Client: My target is periplasmic divalent cation tolerance protein, and my binder is a nanobody.

Target sequence: MDSIVLVYTTFSNLEEARAISEELLNKKLIICVNIFPKVNSLYLWKGEIHNSYEIVTIMKSRSDQVDGIIKKIEAMHSYDQPAVIVIPIEKTNKSFTNWVNNVLI

Starting nanobody: QVQLQESGGGLVQAGGSLRLSCAASGSNVSKNIMGWYRQAPGKQRELLASIYAGGRPIYADSVKDRFTISRDNAKNTVYLQINSLKPEDTAVYYCNSIRFKYADIYDEYWGQGTQVTVSS

Structure prediction before any mutation:
């Protein structure tokens, strides 16, 4: 029994975020995505705290698509080690679940 | 380790066309932001066109009707088709590559350039 998931990842630029999101939509790996175009990002790199901006995406899909989503993002992503984080959803409304199941195979 | 090699320049008559090539090694052009620049003697280097990983080309206003950037991922090569050439297009043309490794951490590489000379 497959559940609804969110998939969180980040990008250095909006063009890449849009292109990868469109590829995932075209392949029906995700049903929709929210793109946050300018998020303040603090991170550790080689022992130092860095402060810059990133693009954040939150994607909606089904748990059986997760392996395919991760594989596709890793293949296309410019980052050496992109973070692709899957968040399981405890519950969602029935009409949304029906839509997801009608779009995703 | 990353190398960019431009080719396809030369002497051409005004109104003519050239196709410039940028062959990359040590890096995958499909994941990079690839760009073409030019520099005429005594002038600053100017951006002509760029193409983002998975994205659409972006052109400088001065050239967008005459120049076309494209990418062949199988050959790991980027092209600049330059049409309707004018004497003022005479310059050294450079290929540029940027890969964001994480957030604002990036590598940037330049080719050695290829001369384009347009005779009147």
């Amino acid at each position: 029994m497959d559940s609804i998931v969110l998939v969180y990842t980040t990008f250095s630029n909006l063009e890449e975020a849009r292109a990868i999101s469109e590829e995932l939509l075209n392949k029906k790996l995700i049903i929709c995505v929210n793109i946050f175009p300018k998020v303040n990002s603090l991170y550790l790199w080689k022992g130092e705290i860095h402060n810059s901006y990133e693009i954040v995406t939150i994607m909606k899909s089904r748990s059986d698509q997760v392996d395919g989503i991760i594989k596709k993002i890793e293949a296309m992503h410019s980052y050496d080690q992109p973070a692709v984080i899957v968040i399981p959803i405890e519950k969602t409304n029935k009409s949304f679940t029906n839509w997801v199941n009608n779009v995703l195979i | 380790q990353v190398q960019l090699q431009e080719s396809g320049g030369g002497l051409v008559q005004a109104g003519g066309s050239l196709r410039l090539s940028c062959a990359a090694s040590g890096s995958n052009v499909s994941k990079n932001i690839m760009g073409w620049y030019r520099q005429a003697p005594g002038k600053q280097r100017e951006l002509l066109a760029s193409i983002y990983a998975g994205g659409r080309p972006i052109y400088a206003d001065s050239v967008k009707d005459r120049f076309t950037i494209s990418r062949d991922n199988a050959k790991n090569t980027v092209y600049l088709q330059i049409n309707s050439l004018k004497p003022e297009d005479t310059a050294v043309y450079y290929c540029n590559s940027i890969r964001f490794k994480y957030a604002d951490i990036y590598d940037e590489y330049w080719g050695q350039g290829t001369q384009v000379t347009v005779s009147s």

What does the site look like?

Consultant: It spans helices, strands and loops. Every structure here is a prediction, and each edit's effect is deduced from the modelled interface rather than measured. Numbering runs sequentially along each chain. Initially, the binder's CDR3 meets the target's S78–D80 loop and aromatic strand residues Y43 and W45, while CDR2 reaches target E15 on a helix. I call the best design so far the parent.

Client: What happens with Y52K, I58F, R99P and Y102F?

Consultant: Together they are predicted to diminish binding sharply. In the parent, binder Y52 rests on target E15, R99 forms a salt bridge with target D80, and Y102 lies among target aromatics. Proline cannot keep that bridge, but the variant has no reliable placement, and no single edit can be blamed.

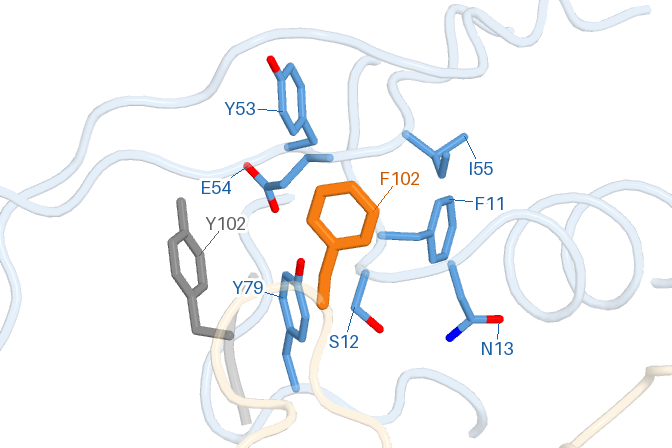
Y102F overlaid on the parent's pose near target S12, E54 and Y79, with the old side chain gray, the new one orange and target residues blue. Here and below, any dashes link polar atoms that lie close in one sampled model; the description keeps to bonds found in a majority of the models.

Client: And F100L alone, in CDR3?

Consultant: The modelled interaction gets weaker. Binder F100 touches target S12 and hydrogen-bonds through its backbone to target S78. The smaller leucine may support this loop less well here, though its position is too uncertain to tell.

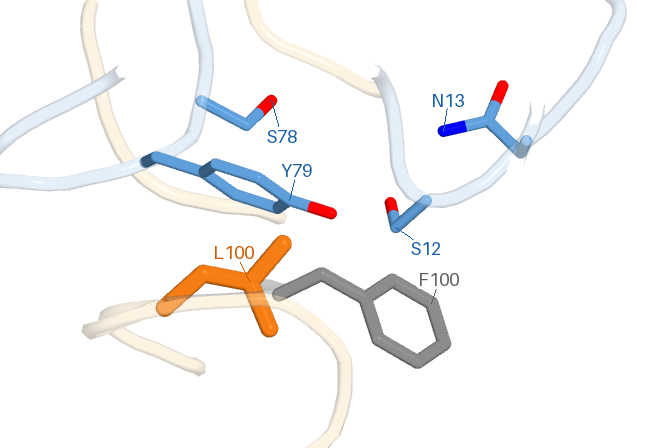
F100L beside target S12, N13, S78 and Y79.

Client: What about G54S, R56L, F100L and K101M?

Consultant: This set is predicted to boost binding and becomes the parent. In CDR2, S54 now meets target M76, and L56 lies against target E15 and A19, where arginine had no stable contact. In CDR3, L100 shifts to target Y79 and a backbone hydrogen bond with D80, while M101 adds packing on target W45. Better nonpolar contact plausibly helps, but the credit cannot be divided. Since F100L alone is disfavored, context seems to matter.

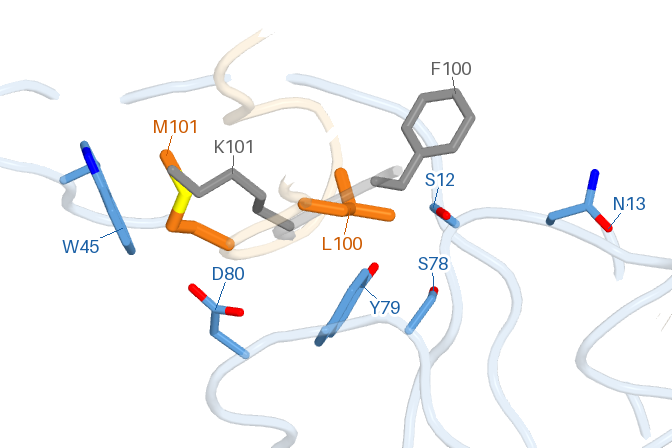
F100L and K101M near target W45, S78, Y79 and D80.

Client: How does I105F fare?

Consultant: It is predicted to be deleterious. Binder I105 nestles among target Y43, W45 and H50, whereas phenylalanine keeps only W45. A branched aliphatic side chain apparently fits this aromatic cluster better than a flat ring.

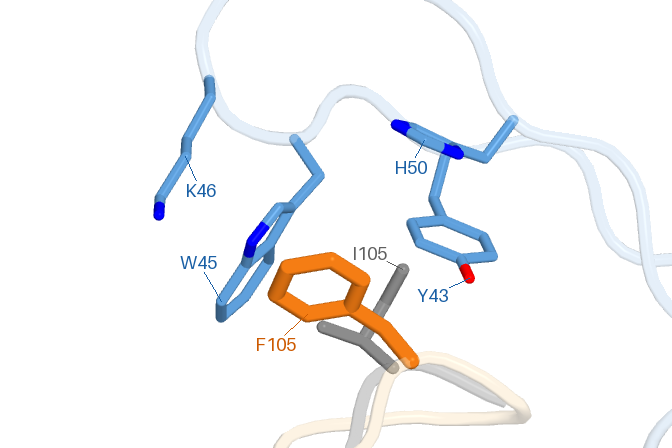
I105F beside target Y43, W45 and H50.

Client: Suppose L56T, L100F, D104N and I105F come together?

Consultant: The calculation strongly disfavors them, and no dependable pose emerges. Besides repeating I105F, they alter the leucines facing target A19 and Y79 and neutralize binder D104, which hydrogen-bonds to target Y43.

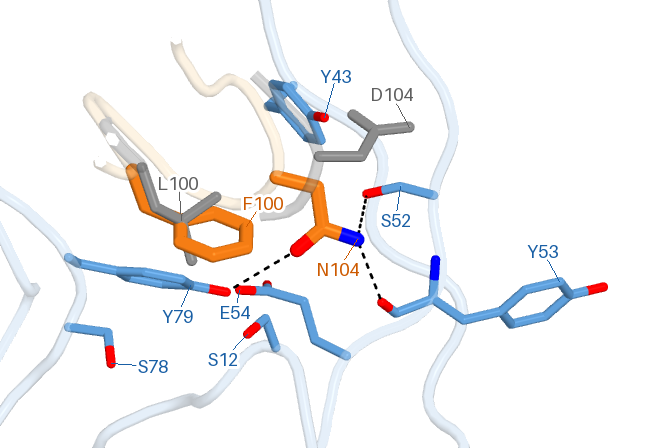
D104N and L100F near target S12, Y43, S52 and Y79.

Client: What of I33M, Y52N, I58L and D104Q?

Consultant: They are predicted to be very damaging. The parent's residues touch target S78, N13 and E16, E15, and Y43 and S52, respectively. All three CDRs change at once, and without a credible pose the cause stays unresolved.

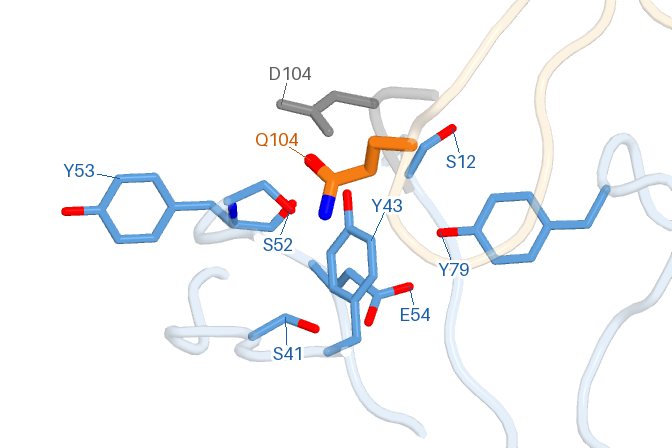
D104Q overlaid on the parent's pose near target Y43, S52 and E54.

Client: And K31E, Y52L, L100F and Y102D?

Consultant: The modelled interaction becomes far weaker, with no settled placement. In the parent, binder K31 hydrogen-bonds to the target backbone at E74 and H77, and binder Y102 to target E54. New negative charges may be repelled at both spots, although neither is isolated.

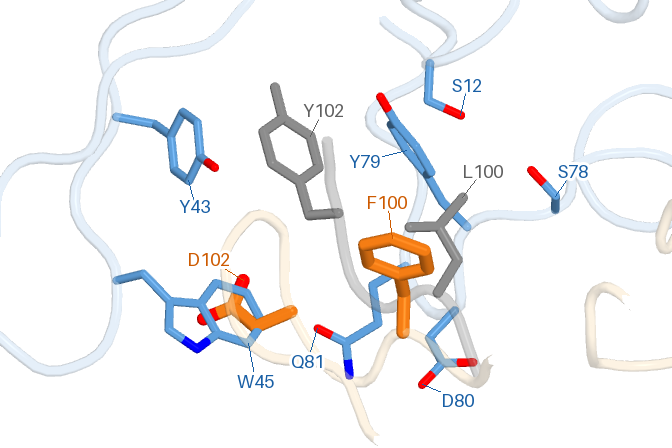
L100F and Y102D overlaid on the parent's pose near target Y43, W45, Y79 and D80.

Client: What does L100F do by itself?

Consultant: It is predicted to diminish binding greatly. Phenylalanine keeps the contacts with target Y79 and D80 and adds S12, while binder L56 loses target E15. That hardly explains so large an effect. Still, this parent prefers leucine, whereas the starting design prefers phenylalanine.

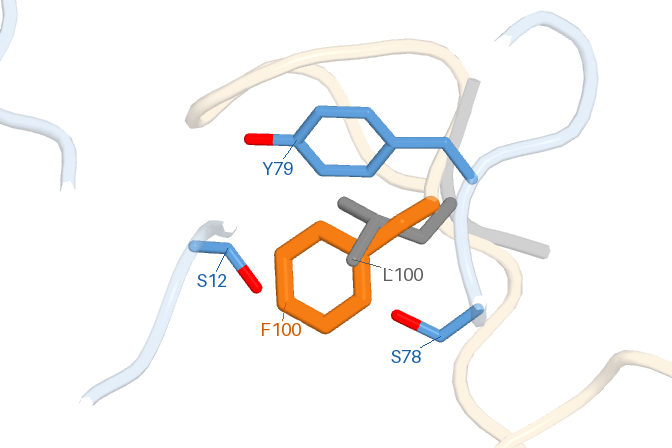
L100F beside target S12, S78 and Y79.

Client: How about Y52R, L56T, Y102F and D104I?

Consultant: This trial is heavily disfavored by the calculation. Y102F and D104I remove the groups that hydrogen-bond to target E54 and Y43, while the CDR2 edits change residues facing target E15 and E16. Any could contribute, as the variant cannot be placed reliably.

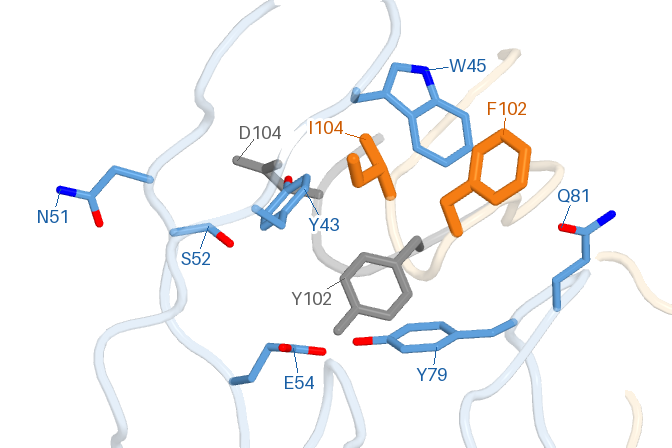
Y102F and D104I overlaid on the parent's pose near target Y43, S52, E54 and Y79.

Client: What follows from A103P in CDR3?

Consultant: It is predicted to be beneficial and is carried forward. Alanine touches target Y43 and E54, with a backbone hydrogen bond to Y79. Proline gives up that bond but fits against target S12, S52, E54 and Y79. Nearby, binder D104 gains a hydrogen bond to target H50, and binder Y102 trades target E54 and Y79 for W45. The ring probably fills this space while stiffening the loop.

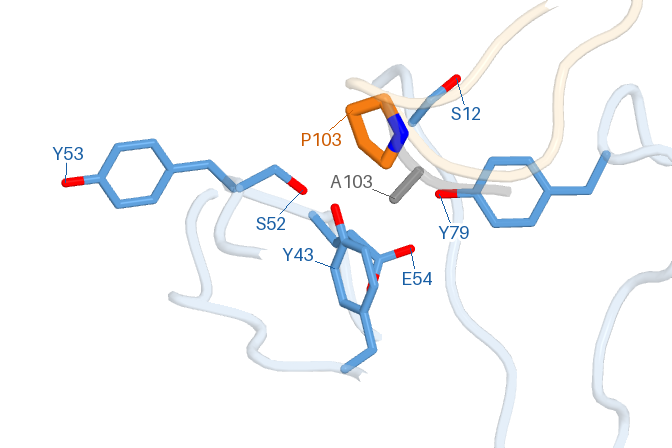
A103P among target S12, S52, E54 and Y79.

Client: And I58L in CDR2?

Consultant: That edit is predicted to be neutral, so the parent keeps I58. Isoleucine only grazes target N13 and E15. Leucine sits more firmly on E15 without benefit, suggesting a peripheral contact.

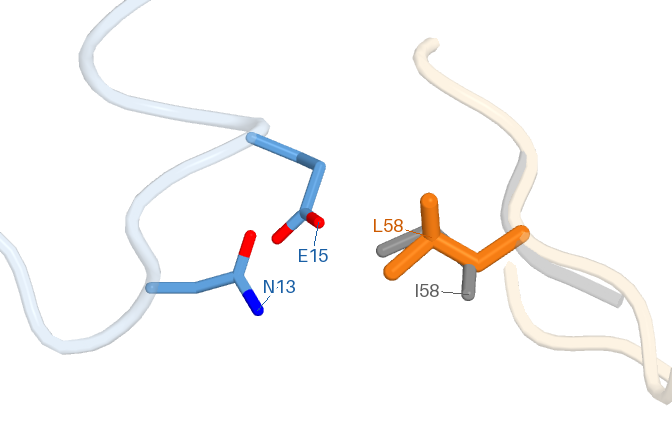
I58L beside target N13 and E15.

Client: What about A53P in the same loop?

Consultant: The modelled interaction gets stronger, and this becomes the parent. Alanine touches target S78 and makes a backbone hydrogen bond to it. Proline loses the bond but covers both H77 and S78, and binder Y52 now reaches S78 too. Broader packing and a more rigid CDR2 may outweigh the loss.

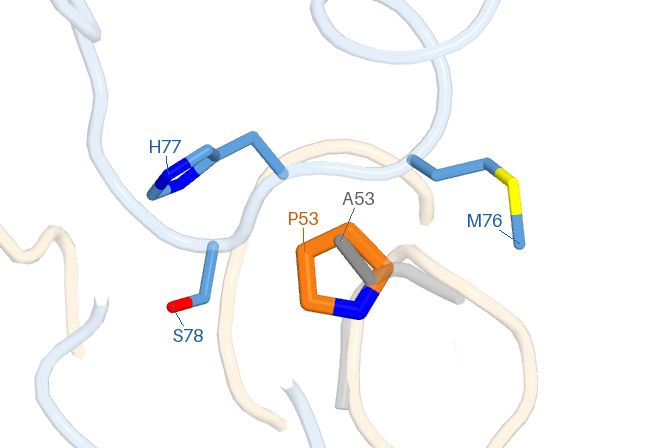
A53P beside target M76, H77 and S78.

Client: How does R99Y turn out?

Consultant: It is predicted to be highly deleterious. Tyrosine still touches target D80, but a neutral hydrogen bond replaces the salt bridge. Binder P53, M101 and P103 also lose contact with target H77, D80 and S12, respectively. The charge pair seems to anchor the surrounding interface.

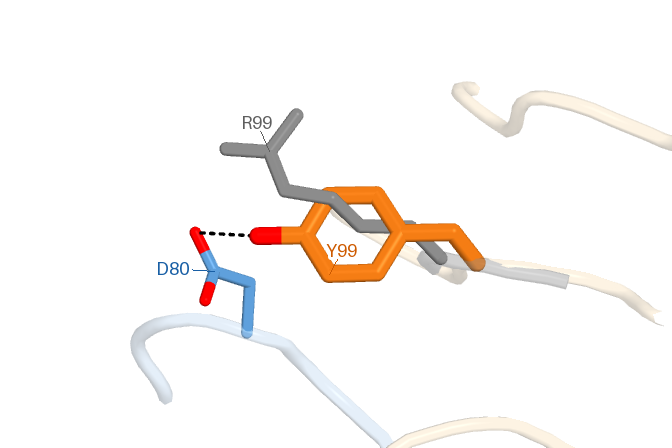
R99Y beside target D80.

Client: And S54F?

Consultant: The calculation disfavors it. Phenylalanine keeps target M76 and reaches A19 and I20, but serine's backbone hydrogen bond with M76 disappears, as does binder P53's contact with target H77. The bulky ring may displace CDR2, costing more than its added packing returns.

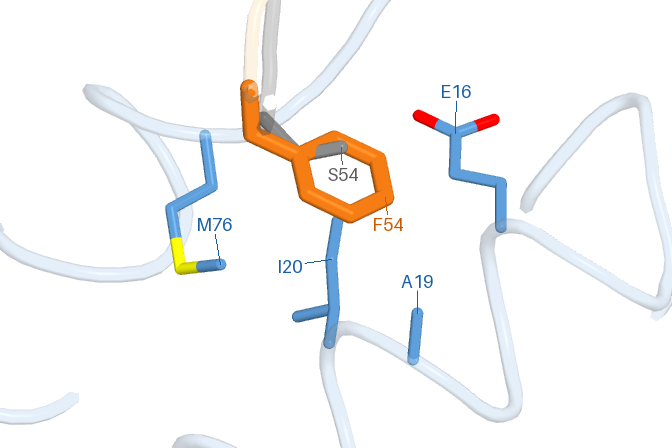
S54F near target A19, I20 and M76.

Client: What does P103A do in this parent?

Consultant: It is predicted to diminish binding. Alanine regains target Y43 and the backbone bond to Y79, but gives up packing on S12, S52 and Y79. Hydrogen bonds appear elsewhere, while CDR2 loses contacts at target M76 and H77. This agrees with the earlier preference for proline, which stays.

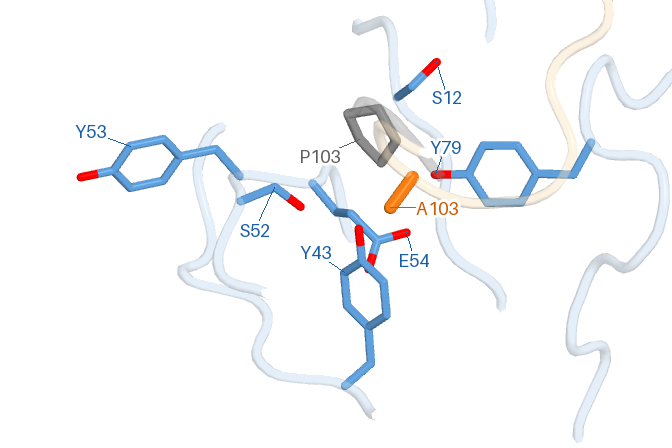
P103A among target S12, Y43, S52, E54 and Y79.

Client: What about I33L, S54T, Y102N and D104R?

Consultant: The modelled interaction gets much weaker, and the pose is uncertain. Y102N removes the ring lying on target Y43 and W45, and D104R reverses the charge of the group bonded to target Y43 and H50. Both are plausible causes, but the edits facing target S78 and M76 may also matter.

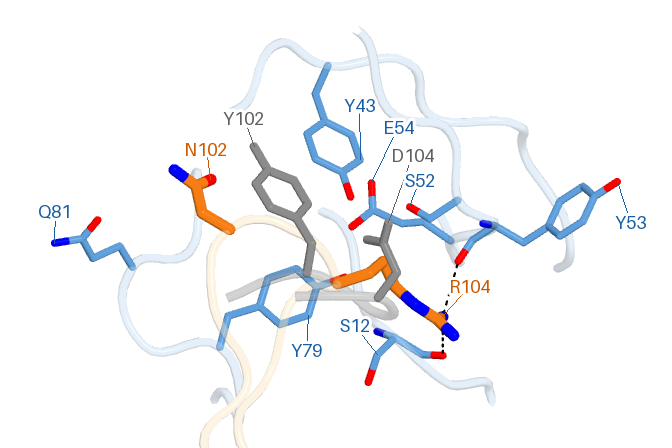
D104R and Y102N near target Y43, S52, E54 and Y79.

Client: And N28T, L100Y, M101P and I105Q?

Consultant: The combination is predicted to be severely damaging, leaving no trustworthy pose. Binder N28 has no consistent contact, but the other three supply nonpolar packing on target Y79, W45 and their neighbors. Added polarity or a proline-constrained backbone could disturb that fit.

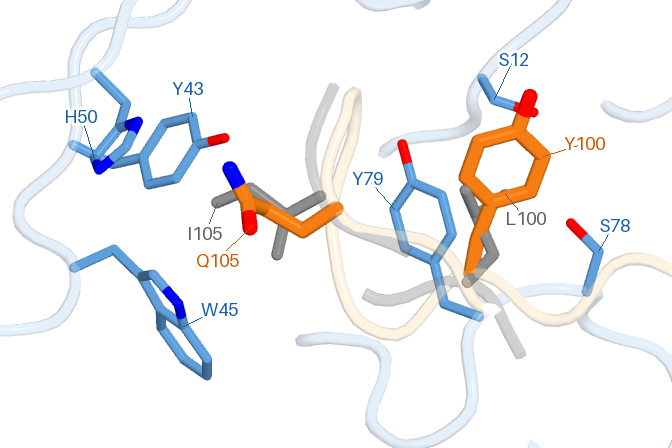
L100Y and I105Q near target Y43, W45, H50 and Y79.

Client: How do I33V, L56V, P103A and I105Q fare?

Consultant: They are strongly disfavored by the calculation. Binder V33 only brushes target S78, V56 keeps leucine's partners, and A103 again loses proline's broader packing. Q105 hydrogen-bonds to target Y43 and H50, but binder D104 loses its bond to H50. The new polar contacts apparently fail to compensate, though only P103A is also disfavored in a trial of its own.

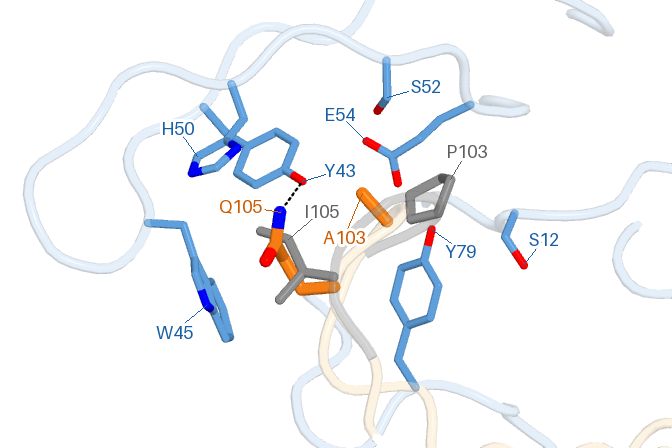
P103A and I105Q near target Y43, W45, H50 and Y79.

Client: Which design is best overall?

Consultant: The one carrying A53P, G54S, R56L, F100L, K101M and A103P. It is predicted to bind far better than the start, with a confidently modelled interface.

Its sequence: QVQLQESGGGLVQAGGSLRLSCAASGSNVSKNIMGWYRQAPGKQRELLASIYPSGLPIYADSVKDRFTISRDNAKNTVYLQINSLKPEDTAVYYCNSIRLMYPDIYDEYWGQGTQVTVSS

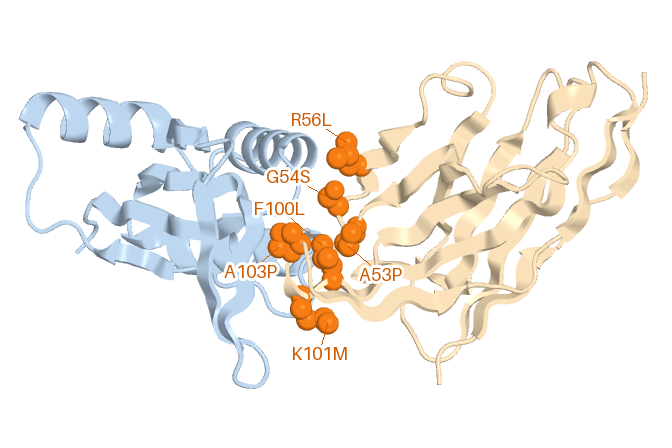
The final complex, with the target pale blue, the binder pale orange and side chains that differ from the start as orange spheres.

Client: So what does this target want from a binder?

Consultant: In CDR3, the predictions favor positively charged R99 against target D80, proline at 103 between target S12, S52, E54 and Y79, and branched, nonpolar I105 in the target's Y43, W45 and H50 cluster. Leucine at 100 suits target Y79, but is favored only once the edits accompanying it are present. Nonpolar M101, aromatic Y102 and hydrogen-bonding D104 complete the binder's contacts with that cluster, though none is examined alone.

In CDR2, they favor proline at 53 against target H77 and S78, and a small residue at 54 that permits backbone pairing with target M76. Binder Y52 and L56 cover the target helix around E16, on evidence from combined edits only, while position 58 accepts isoleucine or leucine.

The predictions argue against losing the salt bridge, placing phenylalanine at binder positions 54 or 105, or restoring it at 100 in the improved background. Extra contacts alone are a poor guide, since several disfavored variants gain some while loosening their neighbors' fit.